# A nanobody against a DUF2277 domain-containing protein

The surface covered by this nanobody was a patchwork of helices and loops on its target, a DUF2277 domain-containing protein. It offered a proline-rich loop, a cluster of lysines, and a patch of ring-shaped side chains bordered by acids. All structures and binding effects described here were computed, and none was measured.

Target sequence: MCRNIKPLFNFEPPASKNEMHDAALQFVRKISGYTHPSKANEAAFDDAVADIERVVKRLLKELETDAPKRDREVLIARAREKAKLRYAPRVEA

Starting nanobody: QVQLVESGGGLVQAGGSLRLSCAASGFTSPPSETRWYRQAPGKEREWVAAIDLGDDDTYYADSVKGRFTISRDNAKNTVYLQMNSLKPEDTAVYYCNVLKLRPYEPGLDYWGQGTQVTVSA

Structure prediction before any mutation:
Amino acid sequence: MCRNIKPLFNFEPPASKNEMHDAALQFVRKISGYTHPSKANEAAFDDAVADIERVVKRLLKELETDAPKRDREVLIARAREKAKLRYAPRVEA
Amino acid sequence: QVQLVESGGGLVQAGGSLRLSCAASGFTSPPSETRWYRQAPGKEREWVAAIDLGDDDTYYADSVKGRFTISRDNAKNTVYLQMNSLKPEDTAVYYCNVLKLRPYEPGLDYWGQGTQVTVSA
């Protein structure tokens, strides 16, 4: 299982092309065991990533929800605040 | 060197229209997506619209749906934002954001310097 694949559905802004590519890339890396393909395997590897990215894009376009859209910037800000509370040095604070 | 130049901003009365342009140059390979953001004074930057440059799919924030249209010039590296039925709350600096894929590395993004749009009541 690829632990760097994050949810992409129901965000504003919607998932970027780079985010969908990264999710597909991480999946193909996990399944194939290659971080980078060899020259001999480059076409098969790259085609698999492109195909999975296309499937991901179709899925995200077709899914429906009544839940409010998630705000990626708000989630990033909340995660940063949580990280400050866990990792920030206690320099006389 | 990669350069993004926004243009087309200005002062317009409510109900009016403007067309913004984002001209890209210096890319060694085609970008994958262009997005528009805006930032009003004292507010956080917010997303407005996006276009996937591979298949021309378009996406809009709810606040601008039906009023704004993102498009590209099929002959140039230019993306447009047509803004109709403008409201005072559309007043902001508008930025283009261009994304570039890298096959095995994190993607890159580039930002322009912005163009001011002011909508008077």

In the starting model, the binder's W47 and Y59 lay against the target loop around P14. CDR2 presented D52, D55 and D57 to the target lysines K17, K57 and K61, while S32 and E33 of CDR1 met the target between S16 and N18. CDR3 ran past target N18 and H21 and set its Y104 among target H36, P37 and F45. Every substitution below was made in the binder.

## CDR3 along the target helices

Candidate 1 carried L99->Q in CDR3, and the predicted consequence for complex formation was no real difference. Leucine had rested against target N18. Glutamine kept that contact and added a hydrogen bond, as two amides readily can, but the backbone hydrogen bond from binder P103 to target H21 disappeared. The effects may have cancelled, and the starting design remained the running best.

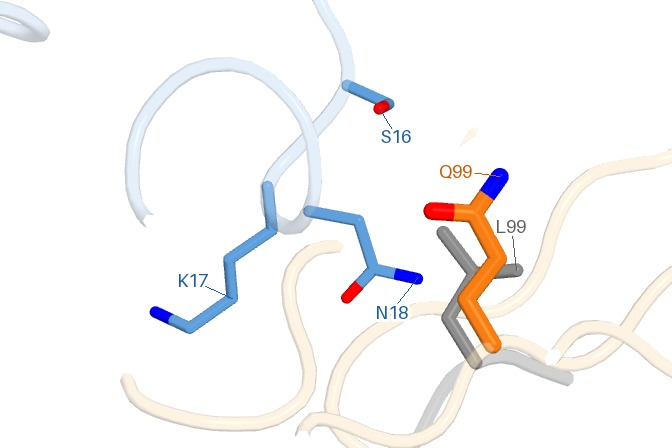
L99->Q beside target S16, K17 and N18, with the old side chain gray, the new one orange and the target's residues blue. Dashes in these pictures mark polar contacts in a single prediction; the text counts only contacts that most of the models share.

Judged against the running best, candidate 2, Y104->N in CDR3, showed diminished predicted binding. Asparagine kept the hydrogen bonds to target R29 and D46 and still touched P37 and F45, but it no longer reached H36. Nearby contacts also rearranged. The smaller, more polar side chain probably covered this patch less well than an aromatic ring, and it was not kept.

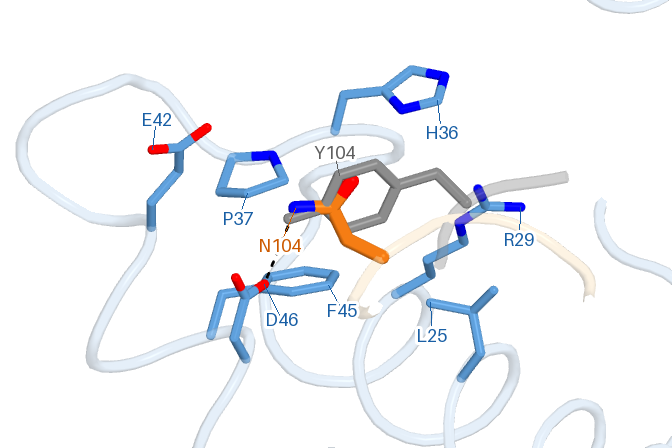
Y104->N among target R29, H36, P37, F45 and D46.

## The lysine cluster and the ring-lined patch

Candidate 3 combined D52->T and Y59->R in CDR2 with L108->K in CDR3, and the computed outcome was strongly negative for binding. D52 had formed salt bridges with target K17 and K57, Y59 had covered target P14, and L108 had only grazed target N18. The variant could not be placed reliably, so its contacts were unknown. Removing an acid and adding positive charge near lysines was a plausible cause.

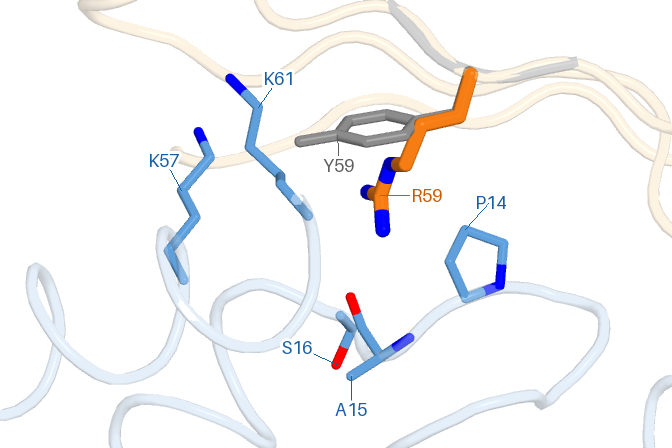
Y59->R laid onto the earlier design's pose, near target P14, K57 and K61.

Candidate 4 brought D56->G in CDR2 together with L101->P and Y104->W in CDR3, and the predicted consequence was a loss of binding strength. Position 56 made no lasting contact in either form. L101 had lain against target K17, N18 and H21, and Y104 had occupied the ring-lined patch, yet neither replacement held a steady contact. This stretch of CDR3 seemed to have disengaged, though no single substitution could be blamed.

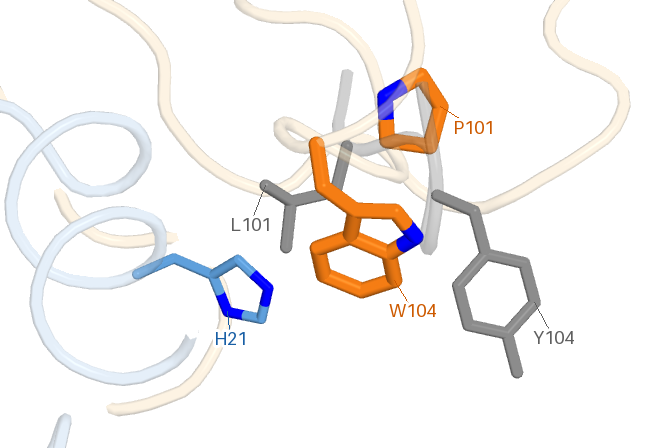
Y104->W and L101->P near target H21, with the old binder laid onto the new pose.

Relative to the running best, candidate 5, with S32->P in CDR1, D57->E in CDR2, and Y104->H and E105->Q in CDR3, had weaker modelled binding. P32 lacked serine's hydrogen bond to target N18, and E57 kept the salt bridge to target K61 but lost K57. H104 traded target H36 for E42, while Q105 gained a backbone hydrogen bond to target H21. The losses apparently outweighed the gains.

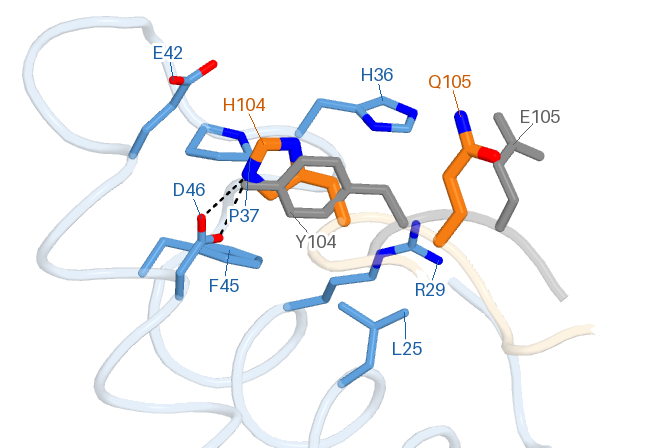
Y104->H and E105->Q with target R29, H36, P37, E42, F45 and D46.

## CDR1, CDR2 and the flanks of CDR3

For candidate 6, E33->Y and R35->M in CDR1 plus E105->Q in CDR3, the computed effect on binding was sharply negative. E33 had touched target S16 and hydrogen-bonded to the backbone of K17, whereas R35 and E105 had merely brushed the target. No dependable complex emerged. An acid suits the exposed backbone amides at the start of a helix, so a bulky tyrosine may have been a poor substitute there.

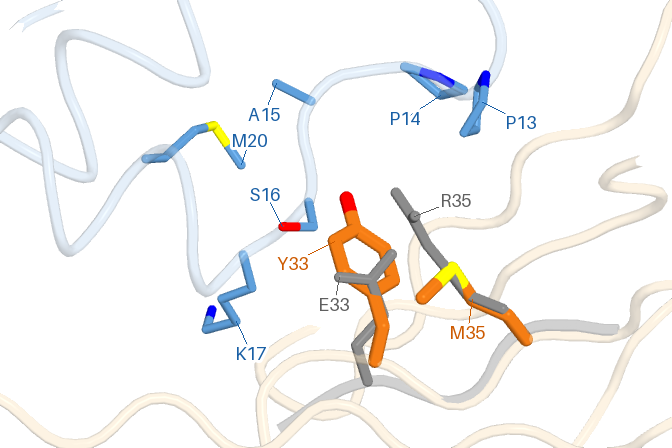
E33->Y and R35->M laid onto the earlier design's pose, beside target P14, A15, S16 and K17.

Candidate 7 carried S32->D, D55->S, P103->G and L108->F, spread across the three CDRs, and the prediction for complex formation was a large loss. Its position on the target was uncertain. S32 had hydrogen-bonded to target N18, D55 had paired with target K57, and the P103 backbone had bonded to target H21. Serine could not replace the charge at 55, and glycine may have loosened CDR3, but these effects could not be separated.

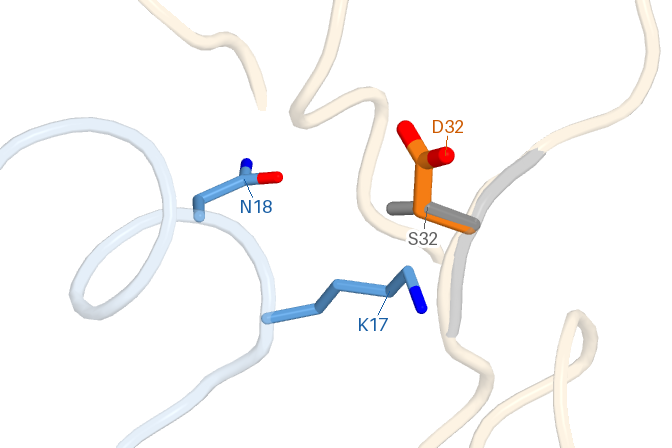
S32->D laid onto the earlier design's pose, next to target K17 and N18.

Set against the running best, candidate 8, D57->E in CDR2 with K100->E and Y104->R in CDR3, was predicted to bind less well. E57 retained the salt bridges to target K57 and K61, E100 gained a backbone hydrogen bond to target N18, and R104 formed salt bridges with target E42 and D46. However, position 104 left target H36, Y59 left target P14, and L101 left target N18. Exposed ion pairs pay a price for shedding water, and perhaps these could not make up for the lost packing.

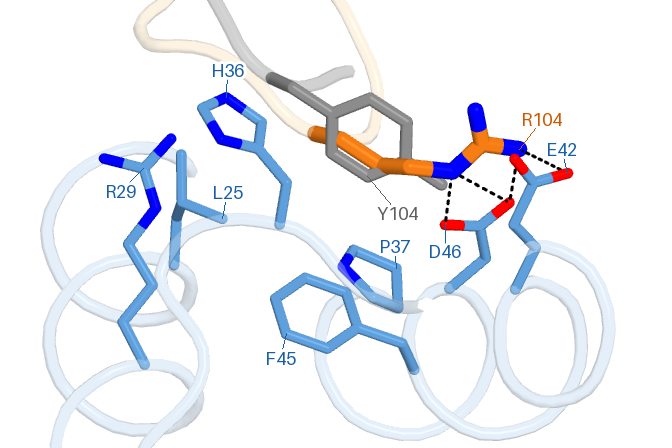
Y104->R among target R29, H36, P37, E42, F45 and D46.

Candidate 9 joined S32->F in CDR1 and D52->V in CDR2 to G107->S and L108->Y in CDR3, with a strongly negative computed outcome. No trustworthy binding geometry was found. G107 and L108 had only skimmed target N18, but the other substitutions put hydrophobic groups where S32 had bonded to target N18 and D52 to target K17 and K57. Those polar partners may have been left unsatisfied. The starting design was still the running best.

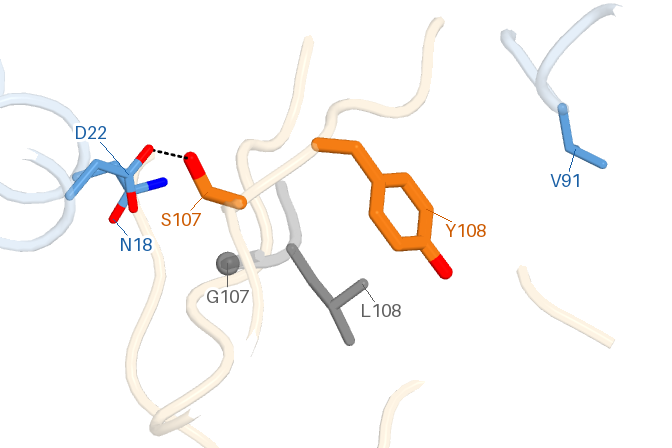
G107->S and L108->Y with target N18, D22 and V91.

## The CDR3 tip and its supporting contacts

Candidate 10 carried D56->G in CDR2 and L99->Q, P103->S and Y104->W in CDR3, and the predicted consequence for complex formation was a gain. G56 had no stable contact, while Q99 hydrogen-bonded to the backbone of target N18. W104 gave up tyrosine's hydrogen bond to target D46 but packed more broadly, adding E42 and D46 to H36, P37 and F45. S103 now supplied a hydrogen bond to that same D46. The backbones of binder R102 and E105 replaced P103 in bonding to target H21, and E105 paired with target R29.

Because D56->G and Y104->W had also appeared in candidate 4, and L99->Q alone had been neutral, the benefit probably depended on the combination. All four substitutions were carried forward in the new running best.

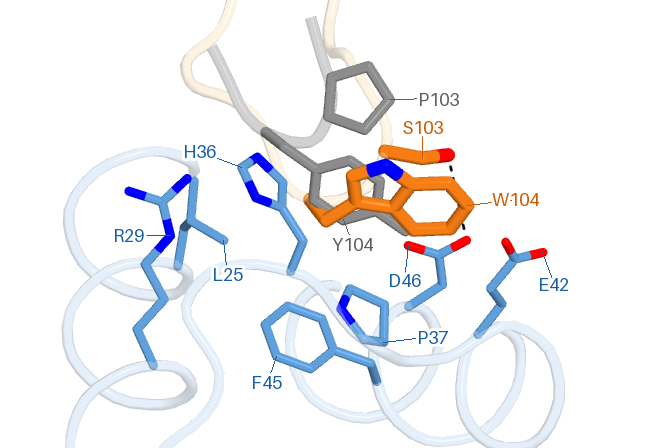
Y104->W and P103->S among target R29, H36, P37, E42, F45 and D46.

Judged against this running best, candidate 11, with D55->W and D57->M in CDR2 and R102->K and L108->K in CDR3, had greatly diminished predicted binding. The aspartates had formed salt bridges with target K57 and, for D57, K61, while R102 and L108 had bonded through their backbones to target H21 and N18. The variant had no reliable placement. Hydrophobic side chains presumably offered the lysines little in exchange for the lost charges.

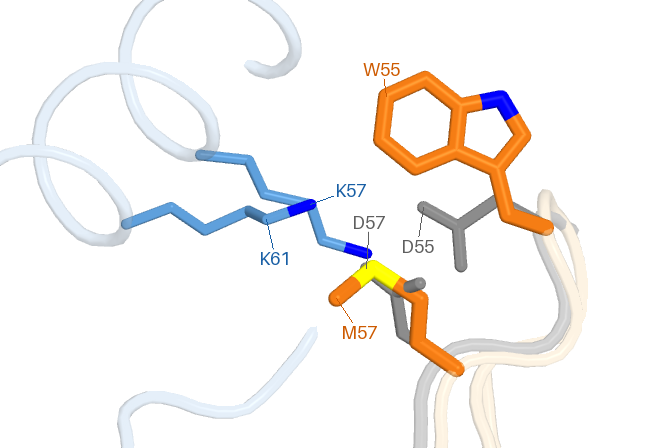
D55->W and D57->M laid onto the earlier design's pose, facing target K57 and K61.

Candidate 12 combined S32->D in CDR1 with L101->G and L108->E in CDR3, and the computed result was heavily negative for binding. D32 still touched target K17. G101 exchanged leucine's packing against target K17 and H21 for a backbone hydrogen bond to N18, and position 108 lost its own bond to that residue. The binder shifted, and its Q99 and R102 lost their contacts too. The leucines may have helped hold CDR3 in register.

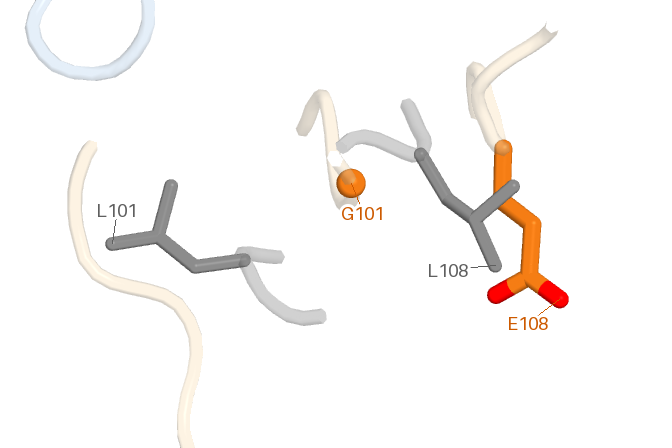
L101->G and L108->E, with the old binder laid onto the new pose and no target residue close enough to be drawn.

Candidate 13 carried D55->T in CDR2 with W104->F and L108->Y in CDR3, and the expected consequence for complex formation was a large loss. The substitutions affected a salt bridge to target K57, the packing in the ring-lined patch, and a residue whose backbone bonded to target N18. The modelled complex was too uncertain to show which mattered, and candidate 10 remained the running best.

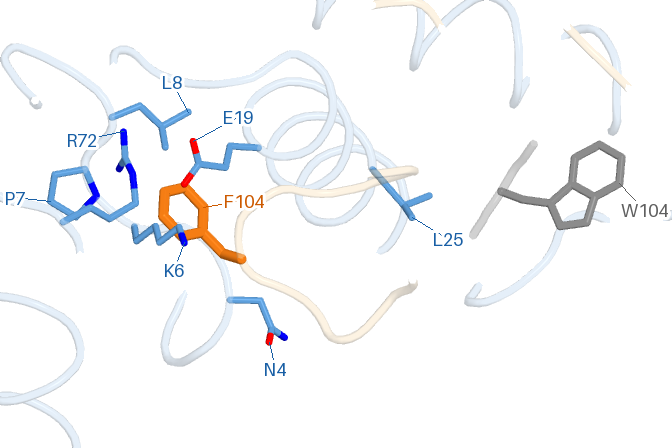
W104->F laid onto the earlier design's pose, with target residues including P7, L8, E19 and L25.

Compared with the running best, candidate 14, W104->F alone, conferred improved predicted binding. Phenylalanine kept the backbone hydrogen bond to target R29 and the packing against P37, E42, F45 and D46, but lost H36. The contacts did not explain the gain. The result did suggest that the trouble in candidate 13 had come from D55->T, L108->Y or both. F104 was carried forward.

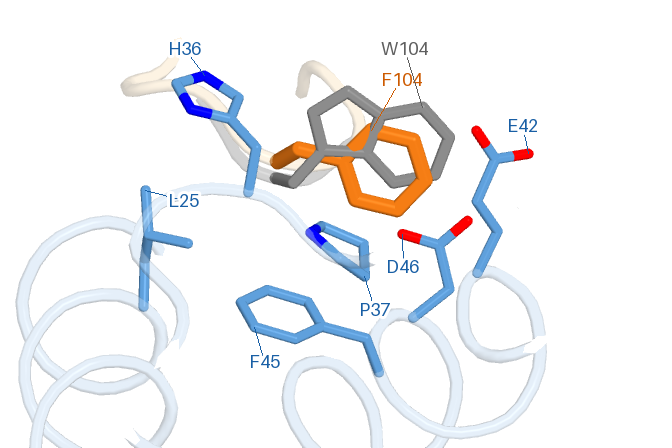
W104->F among target L25, H36, P37, E42, F45 and D46.

For candidate 15, L101->P, F104->W and E105->L, all in CDR3, the computed outcome was positive for binding. P101 kept leucine's contact with target H21 but not K17. W104 regained target H36 and now met D46 through a backbone hydrogen bond. L105 kept the backbone bond to target H21 while giving up glutamate's salt bridge to R29 and its contacts with H36.

Proline may have stiffened the loop in a suitable shape. However, P101 and W104 had also been present in candidate 4, so any such benefit seemed to depend on the surrounding residues. All three substitutions entered the running best.

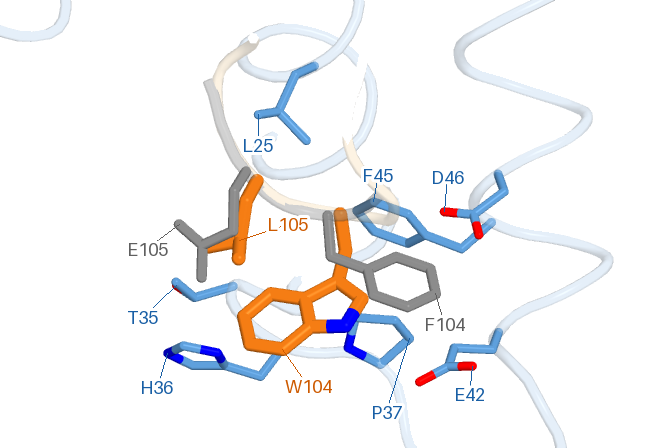
F104->W and E105->L with target L25, H36, P37, E42, F45 and D46.

Candidate 16 carried W104->S, L105->E and G107->N in CDR3, and the predicted consequence for complex formation was a large loss. S104 left the ring-lined patch and only grazed target N18, E19 and D22. Positions 105 and 107 lost their backbone hydrogen bonds to target H21 and D22, the binder moved, and its Q99 and P101 came away. Glutamate at 105 had been tolerated earlier, which made the missing ring or the loss of glycine's backbone freedom a likelier cause. None of these substitutions was kept.

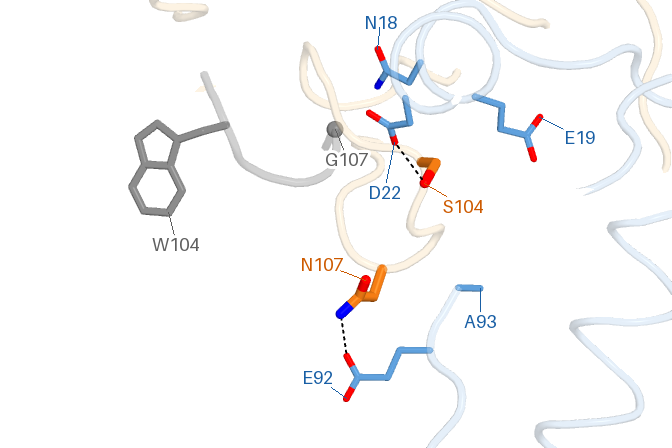
W104->S and G107->N near target N18, E19 and D22, with the old binder laid onto the new pose.

## The interface as a whole

The best design overall was candidate 15, which differed from the start by D56->G, L99->Q, L101->P, P103->S, Y104->W and E105->L. It was predicted to bind far better than the starting nanobody, and its interface was modelled with confidence.

Its sequence: QVQLVESGGGLVQAGGSLRLSCAASGFTSPPSETRWYRQAPGKEREWVAAIDLGDGDTYYADSVKGRFTISRDNAKNTVYLQMNSLKPEDTAVYYCNVQKPRSWLPGLDYWGQGTQVTVSA

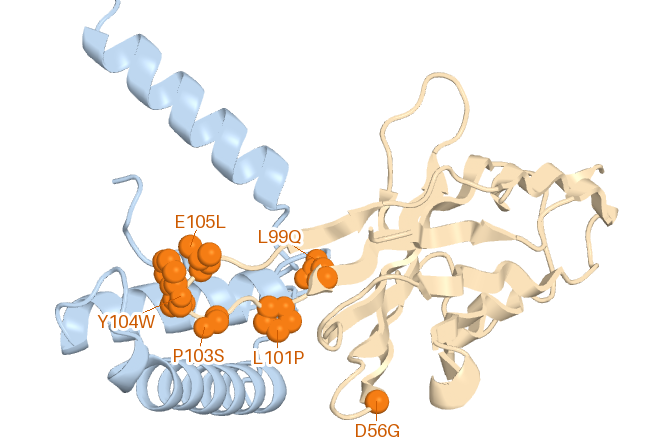
The whole final complex, with the target pale blue, the binder pale orange and the side chains that differ from the start as orange spheres.

The predictions favored a large aromatic side chain at binder position 104, facing target P37 and F45. Phenylalanine won the direct comparison with tryptophan, although tryptophan served in the best design. Around it, they favored a combination of an amide at 99 for target N18, proline at 101 against target H21, a small hydroxyl at 103 for target D46, and leucine at 105. Much of this loop's grip came from backbone hydrogen bonds to target N18, H21, D22, R29 and D46, so its shape probably mattered along with its side chains.

Elsewhere, the favored designs kept acids at 52, 55 and 57 opposite the target lysines, S32 and E33 beside target K17, and the rings of W47 and Y59 on the proline-rich loop. The predictions disfavored small polar or charged residues at 104, and every candidate that removed an acid at 33, 52 or 55 or replaced S32, G107 or L108. Those last substitutions never came alone, and each loss of D52 or D55 coincided with a change at 108, so the predictions supported preserving these positions as a group without establishing the worth of each.